# Editing a nanobody against a Granulicella ribosomal-protein-alanine N-acetyltransferase

Target, ribosomal-protein-alanine N-acetyltransferase from Granulicella: MTTFLKPPDIRRATVDDLAEVLRLERSVPEAPHWGESVYRDILLQEPVSTLQRALFVAVDHGQLAGFAVATVVVDQAELESIAVDPVQRRLGVGRALSEAVMLWAREAGAREILLEVRSANAGARALYGRLGFQETGLRRGYYFDPSDDAVLMSVSLSAAADL

Starting nanobody, numbered sequentially along the chain: QVQLQESGGGLVQAGGSLRLSCAASGNIPIIYSAGWYRQAPGKEREFVASIKVSGFTRYADSVKGRFTISRDNAKNTVYLQMNSLKPEDTAVYYCAVNLKIGTTFGDDVDYWGQGTQVTVSS

Every structure, and every gain, loss or lack of change in binding, was a computational estimate rather than a measurement.

## 1. S54G, F56M, K100T and G102S

In the starting design, the first baseline, CDR2's S54 hydrogen-bonded to target R53 and E80, and F56 packed against target W34. In CDR3, K100 and G102 only grazed target Q76 and E116, respectively. Predicted binding improved, and all four edits were carried forward.

G54 gave up the serine's bonds, M56 still met W34, and T100 remained peripheral. S102 bonded to Q76 through backbone and side chain. Binder F105 gained contact with target E78 and L114, while binder T104 replaced D108 as the partner of target R139. A better-anchored CDR3 may explain the gain, although no edit was isolated.

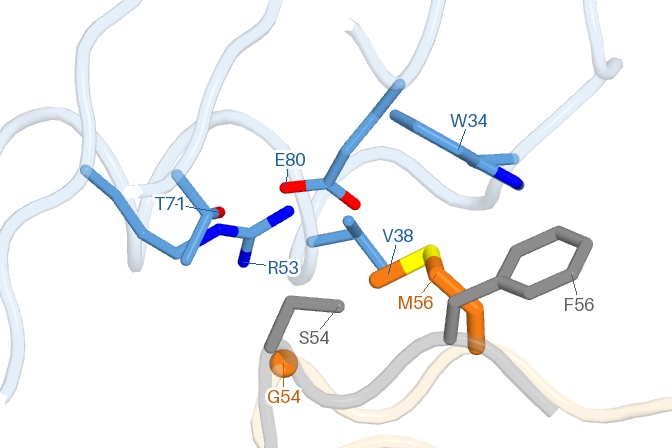
S54G and F56M near target W34, R53 and E80, with old side chains gray, new ones orange and target residues blue. Here and below, any dashes link polar atoms that lie close in one sampled model; a bond that most other predictions lack is treated as absent in the text.

## 2. I30P and I101L

CDR1's I30 rested on target L51. CDR3's I101 nestled among target V73, Q76, A77, E78 and L114, its backbone bonding to Q76. The edits were predicted to compromise affinity severely.

L101 kept the same partners, and P30 added target T50, so the contacts did not explain the loss.

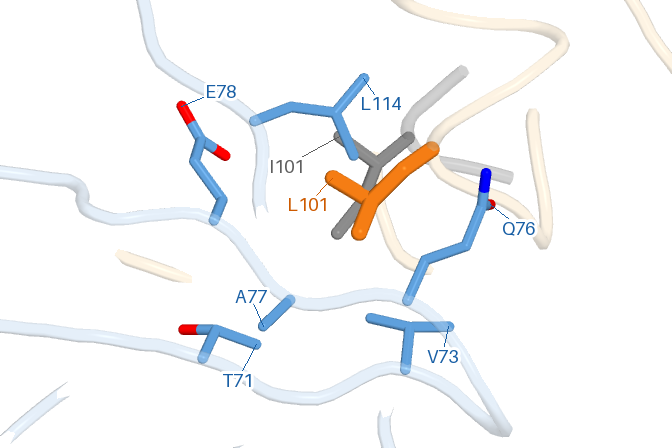
I101L among target V73, Q76, A77, E78 and L114.

## 3. Y32H and R58V

CDR1's Y32 lay against target V73 and hydrogen-bonded to target E78; CDR2's R58 leaned on target Y142. Against the baseline, the variant was computed to be far worse.

H32 retained the bond but left V73, and V58 scarcely reached Y142. A salt bridge between binder D107 and target R139 also disappeared. The smaller ring at 32 may have covered the valine poorly.

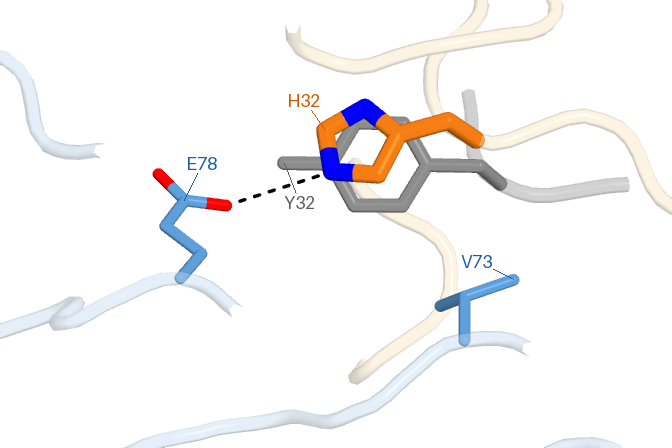
Y32H beside target V73 and E78.

## 4. Y32F and R58W

The same neighbors of target V73, E78 and Y142 became different aromatics. Modelled affinity appeared much lower than the baseline's.

F32 kept V73 but lacked the hydroxyl to bond with E78. W58 packed against and bonded to Y142, yet D107 again lost its bridge. With trial 3, this suggested that both tyrosine's ring and its hydroxyl mattered, though position 58 changed each time.

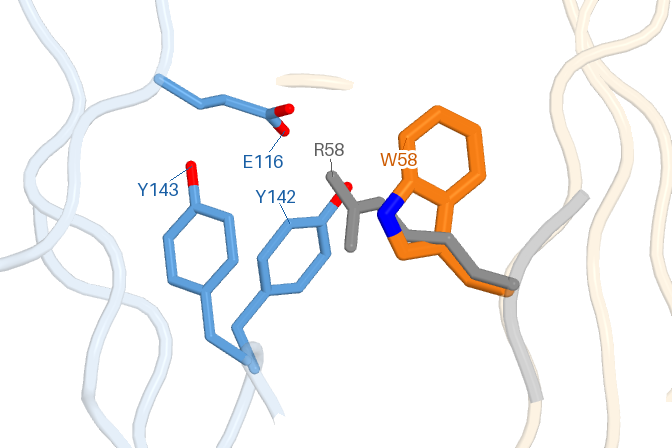
R58W near target E116, Y142 and Y143.

## 5. R58N and I101P

R58 bordered target Y142, while I101 occupied the patch around target Q76 and L114. The upshot was a steep predicted deterioration in binding.

N58 added a bond to Y142, but P101 touched only V73 and Q76. Proline has no backbone NH and restricts loop shape, which plausibly explained the loss of its backbone bond, and of S102's side-chain bond, to Q76.

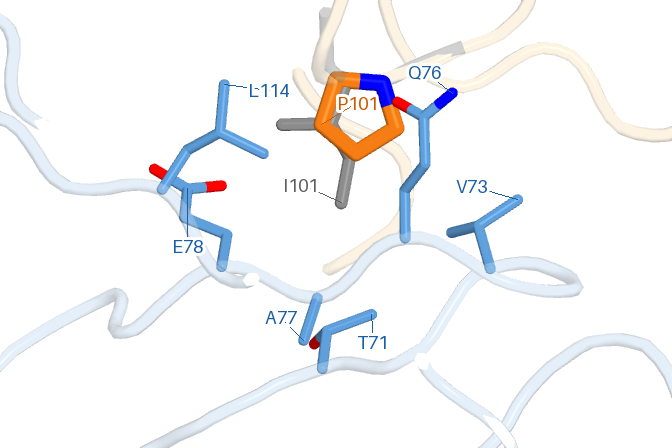
I101P among target V73, Q76, E78 and L114.

## 6. Y59F and F105E

CDR2's Y59 brushed target F144, whereas CDR3's F105 spread across target E78, L114, L115, E116 and L152. For this pair, predicted binding worsened.

F59 remained marginal and E105 found no stable partner. Binder T103 reached L114, but S102 and T104 lost their hydrogen bonds. A carboxylate probably suited this surface of leucines and glutamates poorly.

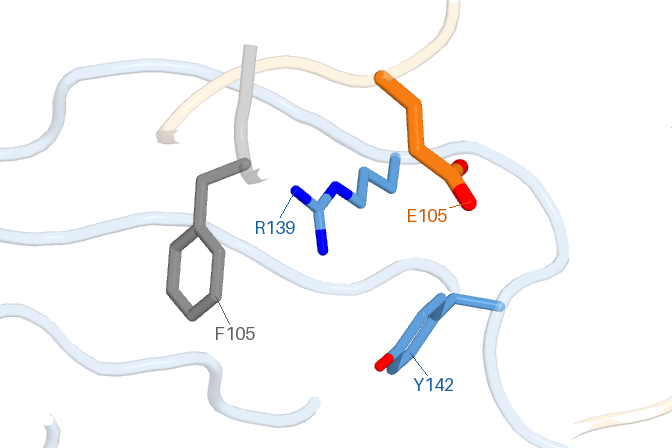
F105E with target R139 and Y142, the old binder superimposed on the new pose.

## 7. R58E and G106R

R58 packed against target Y142, and CDR3's G106 had no lasting contact. The edits boosted predicted affinity, and both joined the baseline.

Neither new residue engaged the target steadily. Binder I30 gained target T50, while binder D61 left target F144 and T104 lost its bond to target R139. These contacts did not explain the improvement, but suggested that packing on Y142 was dispensable.

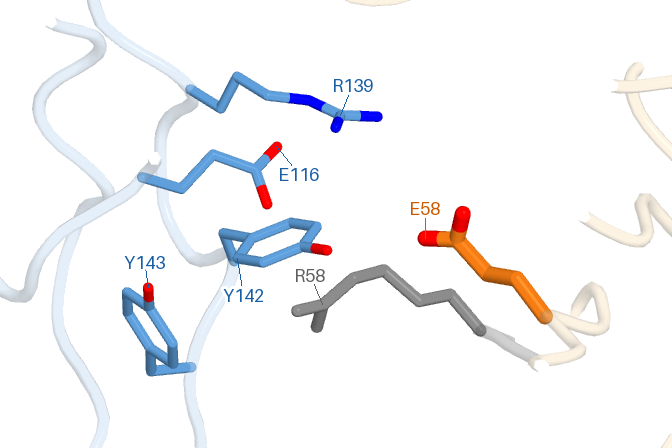
R58E near target E116, R139 and Y142.

## 8. M56E, E58M, L99V and I101N

M56 lay on target W34, E58 was free, CDR3's L99 skimmed target V73, and I101 filled its patch. The prediction fell far below the baseline.

No reliable binding arrangement emerged. Polar replacements for the hydrophobic residues at 56 and 101 were possible causes.

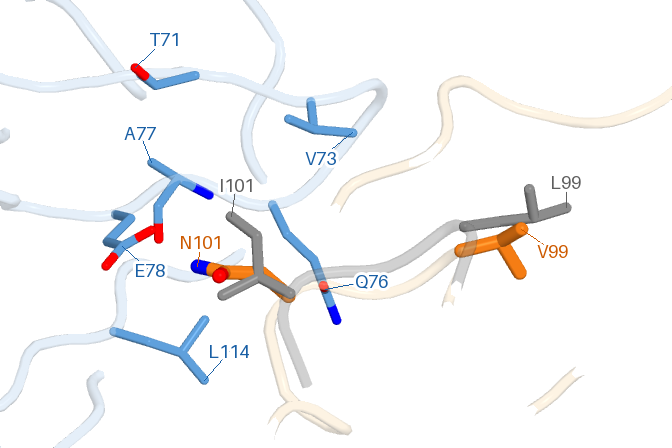
I101N and L99V near target V73, Q76 and L114, with the variant overlaid on the baseline pose.

## 9. S102R and D107S

S102 hydrogen-bonded to target Q76, and CDR3's D107 paired with target R139. The variant's computed affinity seemed far lower than the baseline's.

R102 merely grazed target L114, and neutral S107 made no stable contact. Losing both polar anchors probably loosened CDR3.

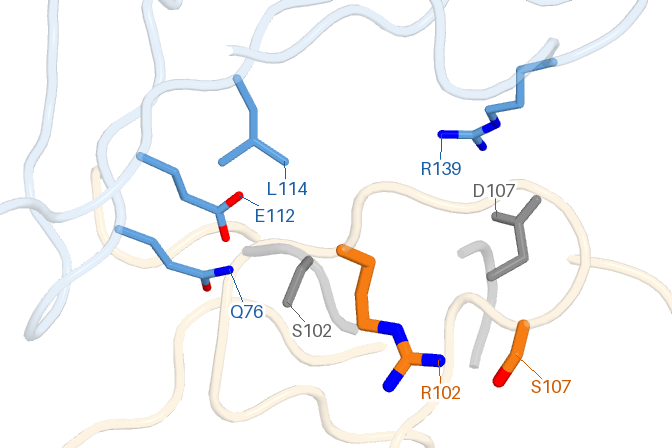
S102R and D107S near target Q76, L114 and R139.

## 10. S102D and D107P

The partners of target Q76 and R139 were replaced again. Here the verdict was sharply poorer predicted binding.

D102 only brushed target L114, and P107 was disengaged. Binder G54 gained a backbone bond to target R53, but I30 and F105 lost some packing. Neither charge at 102 reproduced serine's bonds, suggesting a preference for a small, neutral polar residue, though D107 was removed both times.

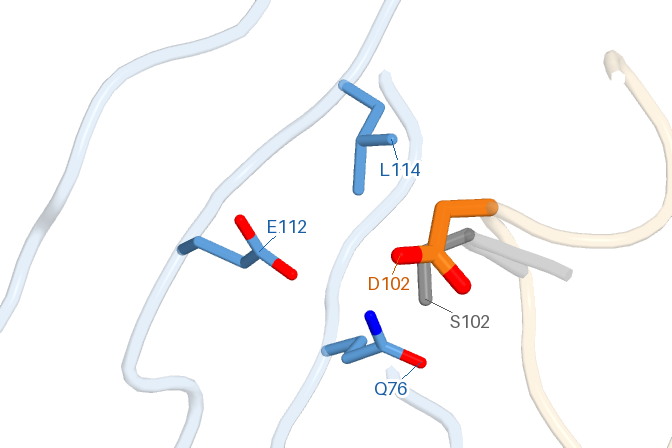
S102D near target Q76, E112 and L114.

## 11. I30S, S33D, E58N and I101Y

I30 covered target T50 and L51, and I101 sat between target V73 and L114; CDR1's S33 and CDR2's E58 lacked steady partners. For this combination, modelled binding worsened greatly.

The binder could not be placed confidently. Serine may have offered too little hydrophobic surface at 30, and tyrosine too much bulk at 101.

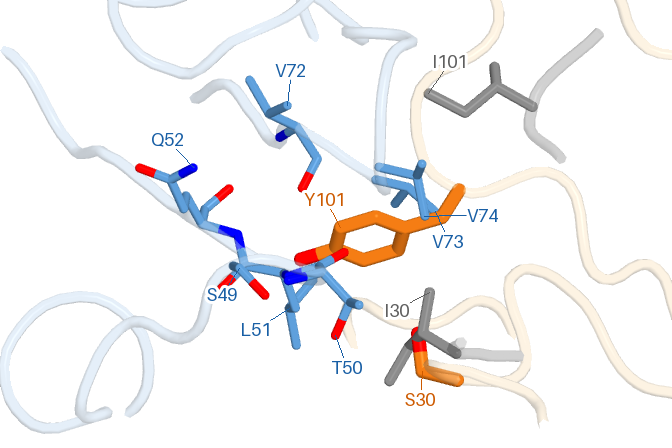
I101Y and I30S with target T50, L51 and V73, the variant overlaid on the baseline pose.

## 12. Y32W, V53D, I101V and F105I

Y32, I101 and F105 surrounded target E78, while CDR2's V53 touched target L51. The edits were expected to weaken affinity drastically.

The binder adopted another pose, with V101 meeting target D41, Q45 and L51 and the other edited residues disengaged. Altering so many packing residues probably undid the original fit.

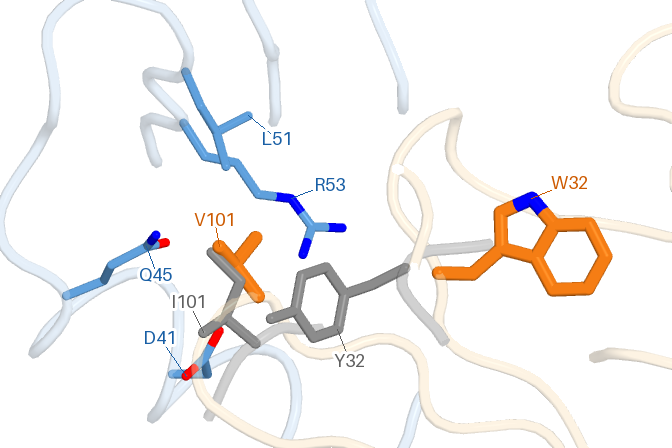
I101V and Y32W with target D41, Q45 and L51, the old binder superimposed on the new pose.

## 13. I30L and K52M

I30 rested on target T50 and L51, and CDR2's K52 formed a salt bridge with target E78. Relative to the baseline, the computed result was much worse.

No dependable pose was found. Methionine approximates lysine's length without its charge, so an unpaired E78 was a plausible cause, although I30L could have contributed.

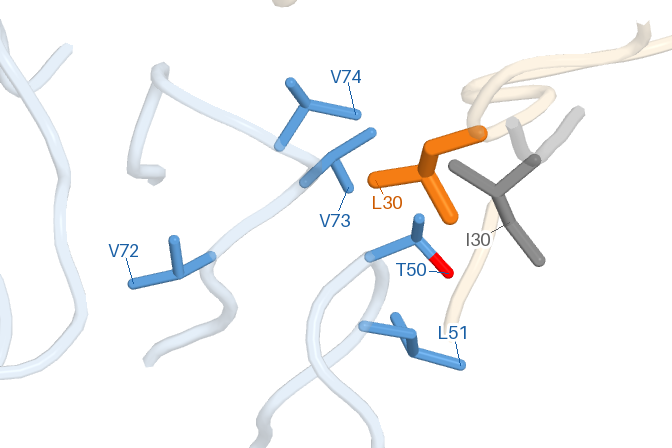
I30L near target T50, L51 and V73, with the variant overlaid on the baseline pose.

## 14. Y32L, G54N, L99K and T100D

Y32 engaged target V73 and E78. G54 lightly touched target V38 and R53, as L99 did V73 and T100 did Q76. Predicted affinity appeared far below the baseline's.

The pose was unresolved. Leucine offered neither ring nor hydroxyl at 32, but the other edits prevented attribution.

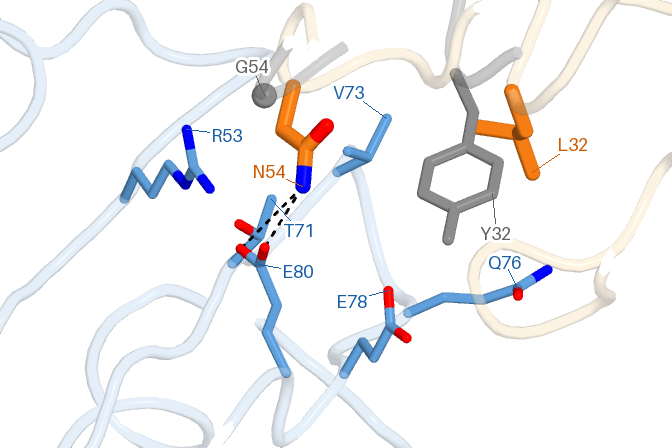
G54N and Y32L near target R53, V73, E78 and E80.

## 15. Y32F and K52N

Y32 and K52 both bonded to target E78. The outcome was a large predicted decline in binding.

The binder shifted pose, leaving both new residues without steady contacts. Removing the hydroxyl and the positive charge together probably released CDR1 and CDR2 from that glutamate.

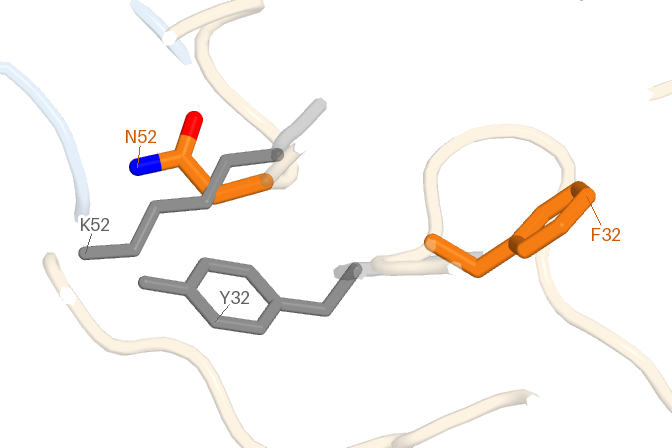
Y32F and K52N, with the old binder superimposed on the new pose and no target residue near enough to draw.

## 16. P29G, G54S, L99E and F105L

CDR1's P29 made a backbone bond to target T50, G54 and L99 were marginal, and F105 covered the surface around target L114. For these edits, computed binding was much poorer.

G29 and E99 were disengaged, and I30 left target L51, though S54 packed on target R53 and D107 on target R139. L105 retained only target L114 and E116, suggesting that leucine could not match the ring's reach.

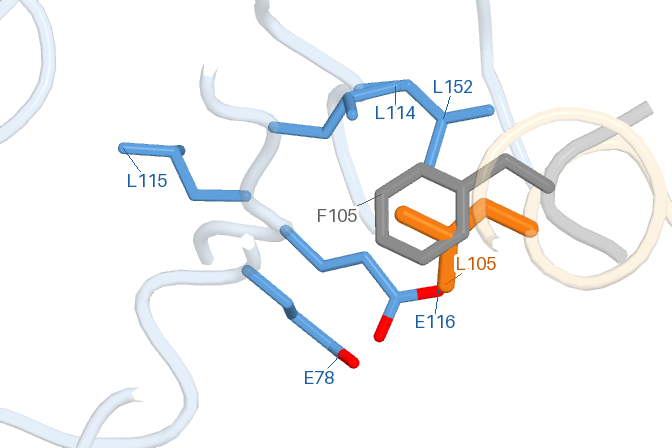
F105L among target E78, L114, L115, E116 and L152.

## 17. M56V, T100W, I101V and S102G

M56 met target W34; T100 skirted target Q76, to which I101 and S102 bonded. The edits were predicted to impair affinity heavily.

No convincing pose remained. Shorter side chains at 56, 101 and 102 may have sacrificed packing and serine's side-chain bond.

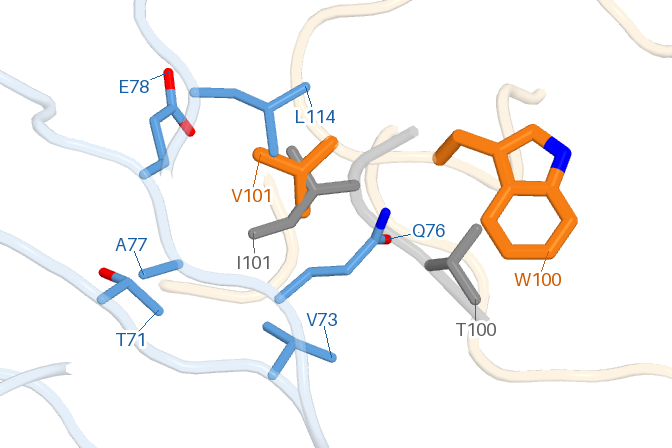
I101V and T100W near target V73, Q76 and L114.

## 18. Y32D, G54N, I101V and S102R

Y32 held target V73 and E78, G54 bordered target R53, and I101 and S102 gripped target Q76. The variant was modelled as far inferior to the baseline.

Its placement was uncertain. D32 would have faced E78's like charge, one of several possible causes.

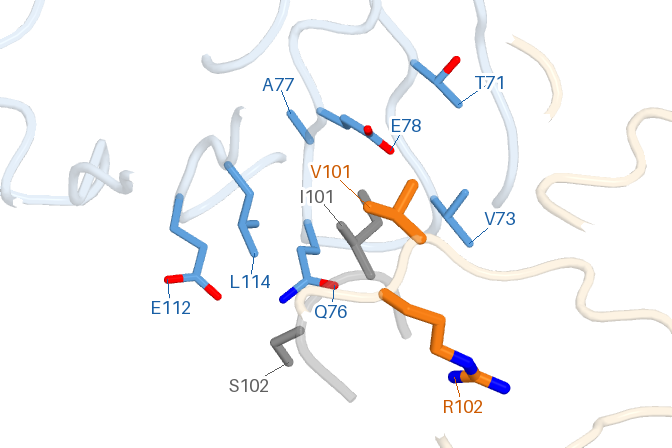
I101V and S102R near target Q76, E78, E112 and L114.

## The best design and the target's preferences

Trial 7 gave the best design, carrying S54G, F56M, R58E, K100T, G102S and G106R. Its predicted binding was far better than the start's, with moderate confidence in the interface.

Final sequence: QVQLQESGGGLVQAGGSLRLSCAASGNIPIIYSAGWYRQAPGKEREFVASIKVGGMTEYADSVKGRFTISRDNAKNTVYLQMNSLKPEDTAVYYCAVNLTISTTFRDDVDYWGQGTQVTVSS

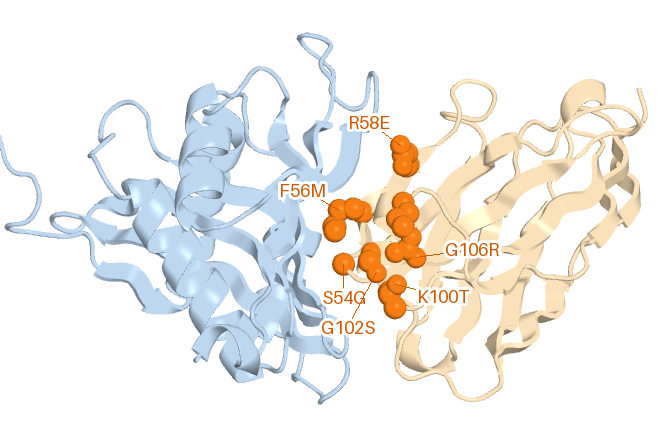
The final complex, with the target pale blue, the binder pale orange and side chains differing from the start as orange spheres.

Because edits always came in groups, individual preferences remained inferences. Around target E78, the predictions favored a tyrosine at binder 32, supplying both ring and hydroxyl, and a positive lysine at 52. In CDR3, they favored isoleucine at 101 between target V73 and L114, a small hydroxyl at 102 for target Q76, phenylalanine at 105 across the target's leucines, and an acid at 107 for target R139. At the edges, binder P29, I30 and V53 met target T50 or L51, and hydrophobic M56 covered target W34.

The predictions disfavored removing the partners of E78, placing charge on the hydrophobic patches, and replacing I101, even conservatively. Added bonds to target Y142 brought no evident benefit.